The target is bacterial ribonuclease H.

Target sequence: MGTVIIHTDGGCRGNPGKGAWAAIIHDTTGGMKLEIGGSAPHTTNNKMELLAAIEALARLTEPCAVTLISDSTYLVKGMTEWITGWVRRGWKKSDKKPVENRDLWERLIELSKPHRMSWQWVRGHASNPGNERCDVIVNELMDRAHGSSIVRHERQVQ

Starting nanobody, numbered sequentially along the chain: QVQLQESGGGLVQAGGSLRLSCAASGTLSSIPAIGWYRQAPGKQREWVAGILNSGLALYADFVKGRFTISRDNAKNTVFLQMNSLKPEDTAVYYCNRWSFPGSSGRGPWGKGTQVTVSS

Modelled complex:
Amino acid sequence: MGTVIIHTDGGCRGNPGKGAWAAIIHDTTGGMKLEIGGSAPHTTNNKMELLAAIEALARLTEPCAVTLISDSTYLVKGMTEWITGWVRRGWKKSDKKPVENRDLWERLIELSKPHRMSWQWVRGHASNPGNERCDVIVNELMDRAHGSSIVRHERQVQ
Amino acid sequence: QVQLQESGGGLVQAGGSLRLSCAASGTLSSIPAIGWYRQAPGKQREWVAGILNSGLALYADFVKGRFTISRDNAKNTVFLQMNSLKPEDTAVYYCNRWSFPGSSGRGPWGKGTQVTVSS
């Protein structure tokens, strides 16, 4: 079983507004490192945080031991604390309204199933090099994107 | 089981080009990732390049922009375009199922296709 560290980040200018997501996939046994990312013309910060994790996990072709590192409490608490209750209550909040982003949460659950997942939170802007690099990619994507266009980032680092 | 067969090798002079083919006996898009590998005499087999069914291509450091991997699902074939060939590229080249993000091949190895680069 391969061992992988994934850093993710999402951001948005306006909420809703123009956003982007980024992830860095690092194979800790072989040393390969891949950066991925994409922009979105009208989205939310939380959607971009979820999409970063979804896109990174979708790249894996076999079950791995995955440590996913994010500064999003929404993503990390969702996957570690809230999912069980949401599924049990039929994806309803305590006020009986639908849980937001259900489609993205269900994709993330499905993509996570084959892997041995460890979800780790880090404080944003706190000198984590992987988180800092993802933030740079997110901002560059948002700077480059115009109107309804989608800009992508794919770069092999190692 | 979809089988993979290598072809397109040959003898070229340094600086030359070759295009290798990895033909699948069935539906190529059912294979999540395919890699090219090479083995020179007395050396271990090493990963050269890989491509995911999404079209994402990755390369070993020694490639340095000289090779391009691509896939054509209509032809059920993955290609390796090799340019600016060097004598150290001389090896038997294999394609196999690739275990992303590592470098391991997961299927049976074929006979490969010989690439010989003369100085």

All structures here are computed, and every verdict on binding comes from assessing those modelled interfaces rather than from measurement.

## Round 1

The starting nanobody is the first incumbent. Its Leu52 grazes target Arg59 and Thr61, Gly102 grazes target Asp27 and Met32, and Arg106 forms a salt bridge with target Glu62. What follows from mutating leucine 52 to isoleucine, glycine 102 to glutamate and arginine 106 to lysine?

Prediction: The variant is a poorer predicted binder and cannot be placed reliably on the target. Glutamate may be repelled by the nearby target acids, but the three mutations cannot be judged separately.

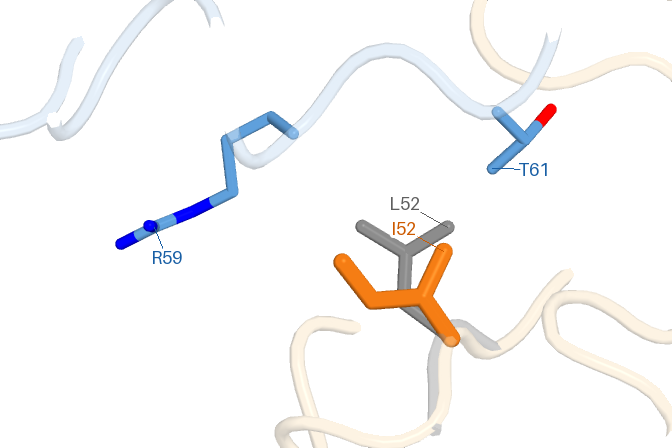
Leucine 52 (gray) to isoleucine (orange), overlaid on the incumbent's pose, with target Arg59 and Thr61 (blue). In every panel, a dashed line is a polar contact in that particular model; the text goes by what most predictions agree on, which may be fewer bonds.

## Round 2

In the binder's CDR3 loop, Pro101 rests against target Val4, Asp27 and Leu60. How does mutating proline 101 to isoleucine affect the design?

Prediction: It is predicted to bind more weakly, so proline stays. No dependable binding geometry emerges. Isoleucine is also nonpolar, which suggests that proline's ring shape or backbone restraint matters.

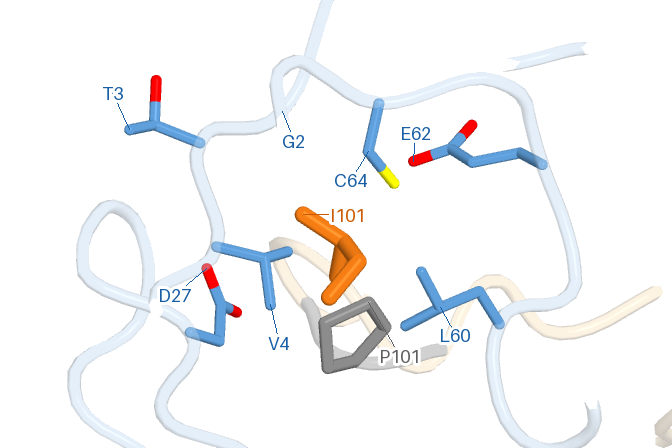
Proline 101 to isoleucine, with target Val4, Asp27 and Leu60.

## Round 3

Binder Gly102, in CDR3, only brushes target Asp27 and Met32. What is the effect of mutating glycine 102 to lysine?

Prediction: The mutation is computed to be favorable and joins the incumbent. Lys102 lies against target Gly2 and forms a salt bridge with target Glu62, while binder Phe100 gains contact with target Ile25. A long, positive side chain probably suits this acidic neighborhood.

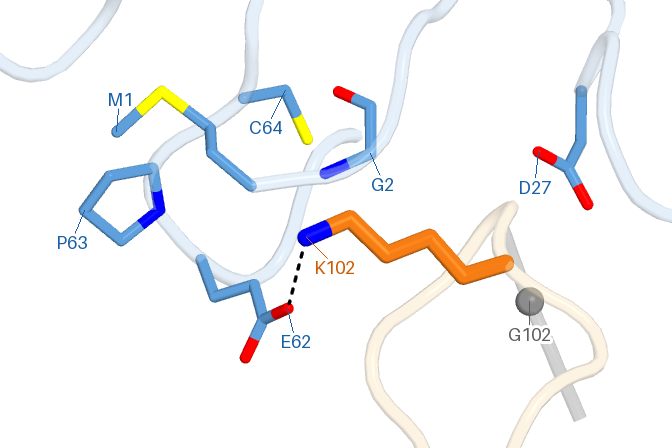
Glycine 102 to lysine, with target Gly2, Asp27 and Glu62.

## Round 4

In CDR2, binder Leu58 leans on target Gln156. What happens on mutating leucine 58 to asparagine?

Prediction: This is a far poorer predicted binder, with no trustworthy placement, and leucine stays. A polar amide may be costly to shield from water here, though no modelled contacts confirm that.

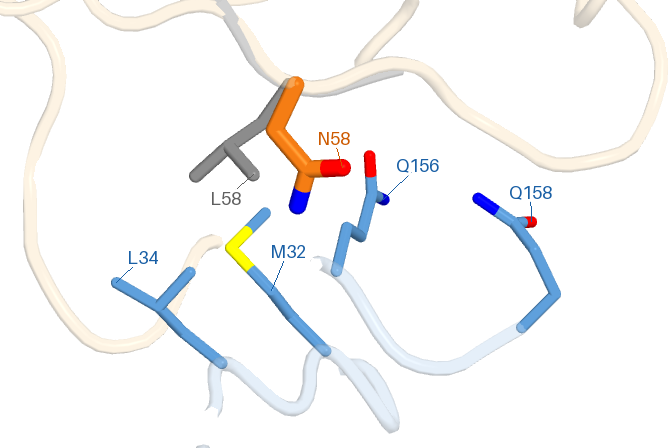
Leucine 58 to asparagine, overlaid on the incumbent's pose, with target Met32, Leu34 and Gln156.

## Round 5

Binder Pro101 now sits among target Val4, Ile25, Asp27 and Leu60. How does proline 101 to alanine fare?

Prediction: The mutation is computed to be strongly unfavorable and is dropped. The complex has no reliable arrangement. Alanine probably fills less of this largely nonpolar patch and leaves the loop freer to move.

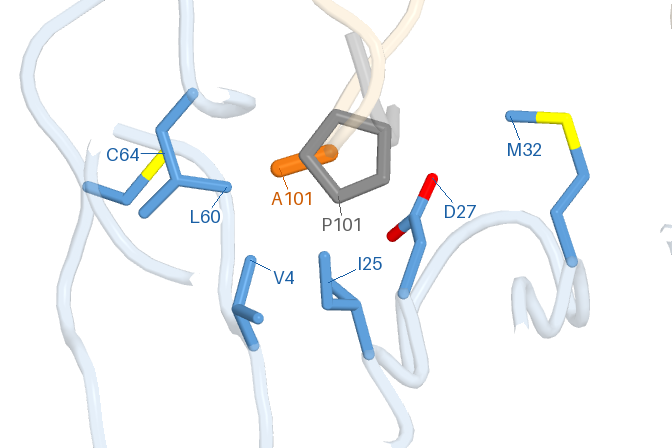
Proline 101 to alanine, with target Val4, Ile25, Asp27 and Leu60.

## Round 6

Binder Leu56, in CDR2, contacts target Leu34 and Glu154. What comes of mutating leucine 56 to isoleucine?

Prediction: The variant is predicted to bind more tightly and becomes the incumbent. Ile56 keeps the same partners, and binder Leu58 gains contact with target Leu34. Branching closer to the backbone may let these hydrophobic side chains fit together more snugly.

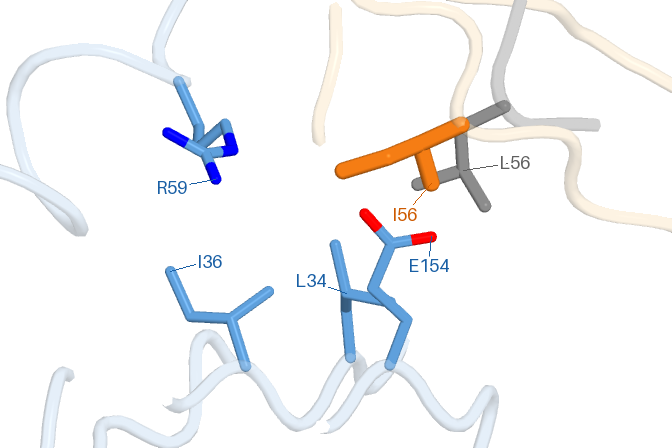
Leucine 56 to isoleucine, with target Leu34 and Glu154.

## Round 7

In CDR3, binder Ser103 makes glancing contact with target Asp27. What does mutating serine 103 to proline do?

Prediction: Computed binding is essentially unchanged, and the incumbent keeps serine. Pro103 meets target Asp27 just as lightly, while binder Ser99 loses a hydrogen bond to target Glu62. The loop seems to tolerate the ring without gaining from it.

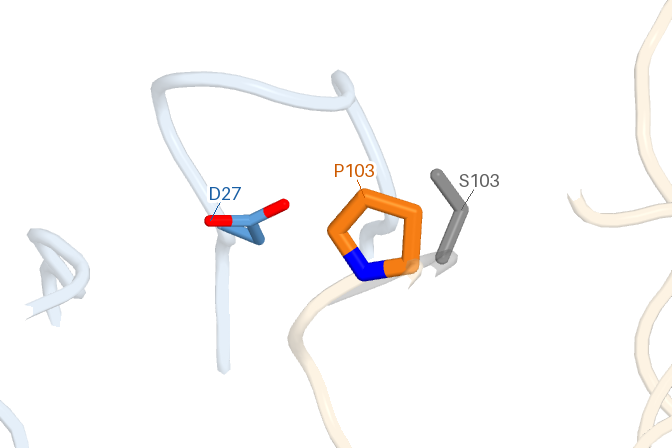
Serine 103 to proline, with target Asp27.

## Round 8

Binder Pro32, in CDR1, rests on target Thr61. Binder Leu52 skims target Arg59 and Thr61, and binder Ile56 contacts target Leu34 and Glu154. How do proline 32 to tyrosine, leucine 52 to asparagine and isoleucine 56 to arginine fare together?

Prediction: They give a poorer predicted binder and are discarded. Tyr32 finds no steady partner, Asn52 only grazes the target, and Arg56 lies against target Arg59, where like charges probably repel. Binder Ala33 and Lys102 gain contacts, but Trp98 loses target Met32, Pro101 loses target Leu60, and Phe100 loses its backbone-to-backbone hydrogen bond with target Thr61. No single mutation can be blamed.

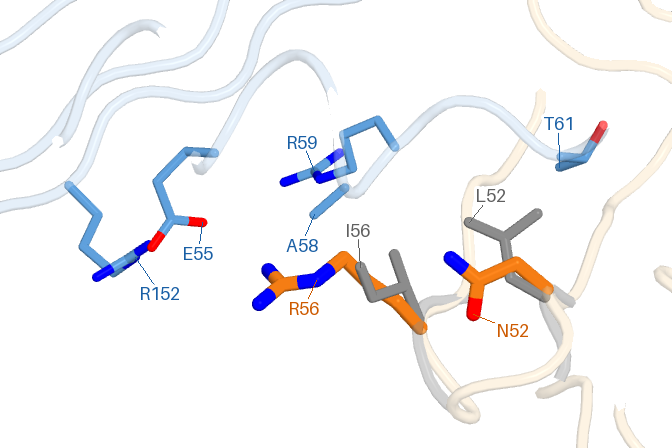
Isoleucine 56 to arginine and leucine 52 to asparagine, with the incumbent overlaid on the new pose beside target Ala58, Arg59 and Thr61.

## Round 9

Binder Ile56 touches target Leu34 and Glu154, binder Leu58 touches target Met32, Leu34 and Gln156, and binder Pro101 touches target Val4, Ile25, Asp27 and Leu60. What results from isoleucine 56 to leucine, leucine 58 to valine and proline 101 to tyrosine?

Prediction: The design is predicted to bind much more weakly, with no credible docked structure, so the incumbent stands. It undoes the gain at position 56, and tyrosine may crowd proline's site, but each mutation's share is unknown.

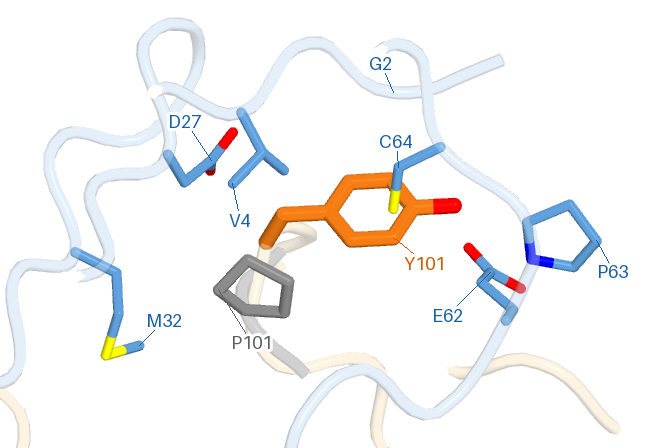
Proline 101 to tyrosine, overlaid on the incumbent's pose, with target Val4, Asp27 and Met32.

## Round 10

Binder Leu58 lies against target Met32, Leu34 and Gln156. How does the design respond to mutating leucine 58 to isoleucine?

Prediction: The change is computed to be unfavorable and is not kept. Ile58 retains only target Leu34. Binder Trp47 and Leu52 gain contacts, but Ile56 loses both its partners and Tyr59 loses its backbone hydrogen bond to target Gln156. Branching near the backbone here may push CDR2 out of position.

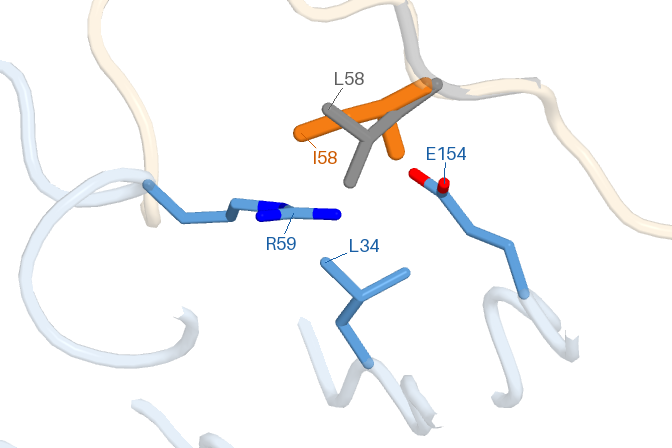
Leucine 58 to isoleucine, with the incumbent overlaid on the new pose beside target Leu34, Arg59 and Glu154.

## Round 11

Binder Leu58 contacts target Met32, Leu34 and Gln156, and neighboring Tyr59 makes a backbone hydrogen bond to that glutamine. In CDR3, Phe100 nestles among target Ile25, Met32, Leu34 and Arg59, its backbone hydrogen-bonding to target Thr61. What follows from leucine 58 to valine, tyrosine 59 to valine and phenylalanine 100 to leucine?

Prediction: The result is a far poorer predicted binder whose placement is uncertain, and the incumbent remains. Losing the aromatic ring may leave a hydrophobic gap, although either valine could also contribute.

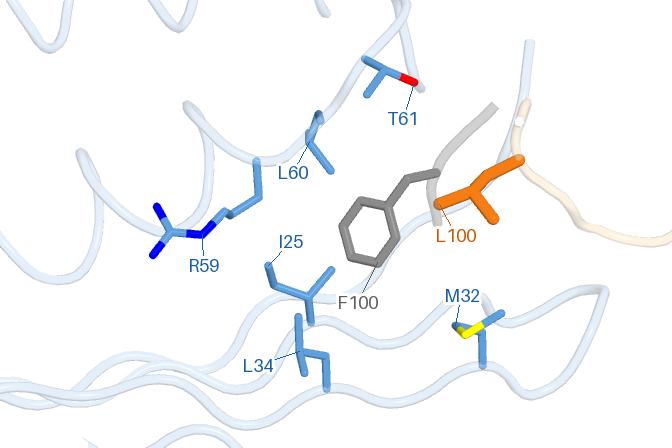
Phenylalanine 100 to leucine, overlaid on the incumbent's pose, with target Ile25, Met32, Leu34 and Arg59.

## Round 12

Binder Leu58 and Phe100 share target Met32 and Leu34 as partners, while binder Ser103 brushes target Asp27. What is the combined effect of leucine 58 to aspartate, phenylalanine 100 to methionine and serine 103 to arginine?

Prediction: The set is computed to be strongly unfavorable and is dropped. With no reliable complex to inspect, plausible causes include a charge beside nonpolar target residues and the exchange of a flat ring for a flexible chain.

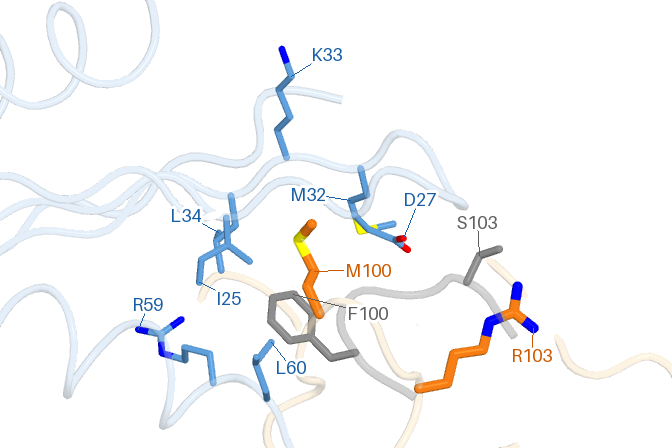
Phenylalanine 100 to methionine and serine 103 to arginine, with target Ile25, Asp27, Met32 and Leu34.

## Round 13

Binder Ser54, in CDR2, has no lasting contact with the target. What happens on mutating serine 54 to glycine?

Prediction: The variant is a better predicted binder and becomes the incumbent. Gly54 has no steady partner either, so contacts do not explain the gain. Glycine may let the loop turn with less strain.

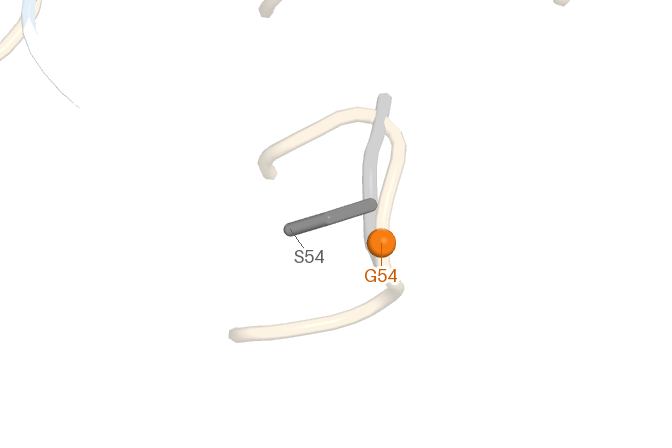
Serine 54 to glycine, with no target residue near enough to draw.

## Round 14

With Gly54 in place, binder Pro101 contacts target Val4, Asp27 and Leu60. How does proline 101 to alanine fare in this setting?

Prediction: The design is predicted to bind far more weakly and lacks a dependable placement, so proline is retained. The agreement with round 5 suggests that the CDR2 changes have not relieved the need for proline's shape or stiffness.

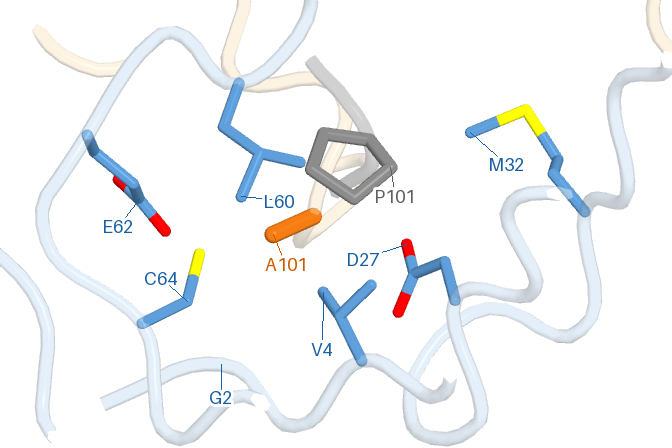
Proline 101 to alanine, with target Val4, Asp27 and Leu60.

## Round 15

Binder Phe100 is surrounded by target Ile25, Met32, Leu34, Arg59 and Leu60, with backbone hydrogen bonding to target Thr61. What does mutating phenylalanine 100 to lysine do?

Prediction: It is computed to be highly unfavorable and is discarded. No convincing bound structure appears. Lysine would probably bury a charge in a mostly hydrophobic site beside positive target Arg59, while giving up the ring's broad surface.

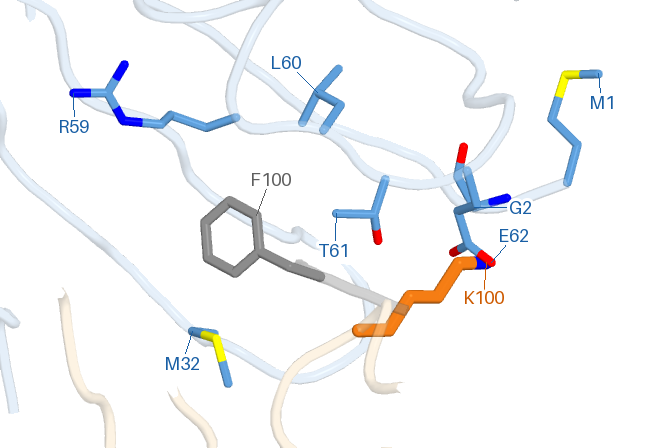
Phenylalanine 100 to lysine, overlaid on the incumbent's pose, with target Met32, Arg59, Leu60 and Thr61.

## Round 16

Binder Phe100 and Pro101 together cover target residues including Val4, Ile25, Met32 and Leu60, while binder Lys102 now only skims target Gly2, Asp27 and Glu62. What comes of phenylalanine 100 to leucine, proline 101 to leucine and lysine 102 to glycine?

Prediction: This is a much poorer predicted binder with no settled position on the target, and the incumbent holds. Both leucines are nonpolar, hinting that hydrophobicity alone is insufficient, but the simultaneous loss of lysine clouds that inference.

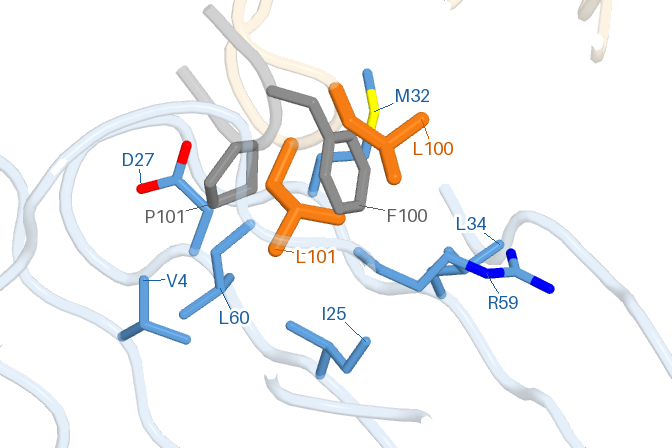
Phenylalanine 100 to leucine and proline 101 to leucine, with target Val4, Ile25, Met32 and Leu60.

## Round 17

Binder Leu52 grazes target Arg59, binder Leu58 rests on target Met32 and Gln156, and binder Ser103 has no steady partner. How do leucine 52 to valine, leucine 58 to glycine and serine 103 to proline fare together?

Prediction: The variant is predicted to bind far more tightly, and all three mutations enter the incumbent. Val52 makes no lasting contact and Gly58 only brushes leucine's former partners, but Pro103 settles against target Thr29, Gly30 and Gly31. Binder Trp47 reaches target Gly31, and binder Ile56 gains target Met32 and a backbone hydrogen bond to target Glu154. Meanwhile, binder Phe100 loses its backbone-to-backbone bond with target Thr61, and binder Pro101 leaves target Asp27 and Leu60.

Removing the side chain at 58 may let the nanobody reseat in a way that asparagine and isoleucine do not. Pro103 alone was neutral in an earlier incumbent, and the gain can be assigned only to the combination.

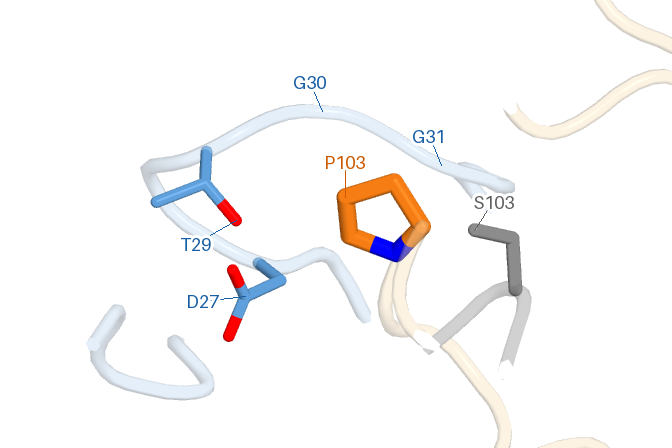
Serine 103 to proline, with target Asp27, Thr29, Gly30 and Gly31.

## What the predictions favor

The round 17 design is the best overall and a far better predicted binder than the start, with a confidently modelled interface. It carries Val52, Gly54, Ile56, Gly58, Lys102 and Pro103.

Final sequence: QVQLQESGGGLVQAGGSLRLSCAASGTLSSIPAIGWYRQAPGKQREWVAGIVNGGIAGYADFVKGRFTISRDNAKNTVFLQMNSLKPEDTAVYYCNRWSFPKPSGRGPWGKGTQVTVSS

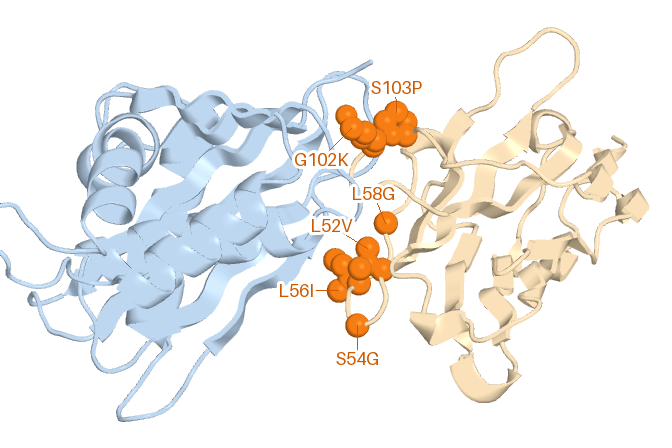
The final complex, with the target pale blue, the binder pale orange and side chains that differ from the start as orange spheres.

The predictions favor a closely fitted hydrophobic center in CDR3: aromatic Phe100 against target Ile25, Met32, Leu34 and Leu60, and Pro101 against target Val4, Ile25 and His26, with a backbone hydrogen bond to target Met32. Positive side chains suit the acidic rim, where binder Lys102 pairs with target Asp27 and binder Arg106 with target Glu62. Binder Trp47 and Trp98 add cover for target Met32.

In CDR2, the models favor isoleucine at 56, glycine at 54, and backbone hydrogen bonds to target Glu154 and Gln156. Glycine at 58 is supported only alongside Val52 and Pro103. They argue against asparagine or isoleucine at 58, lysine at 100, and alanine or isoleucine at 101. Every variant that replaces binder Phe100 or Pro101 is predicted to bind more weakly, making that pair the first thing to preserve.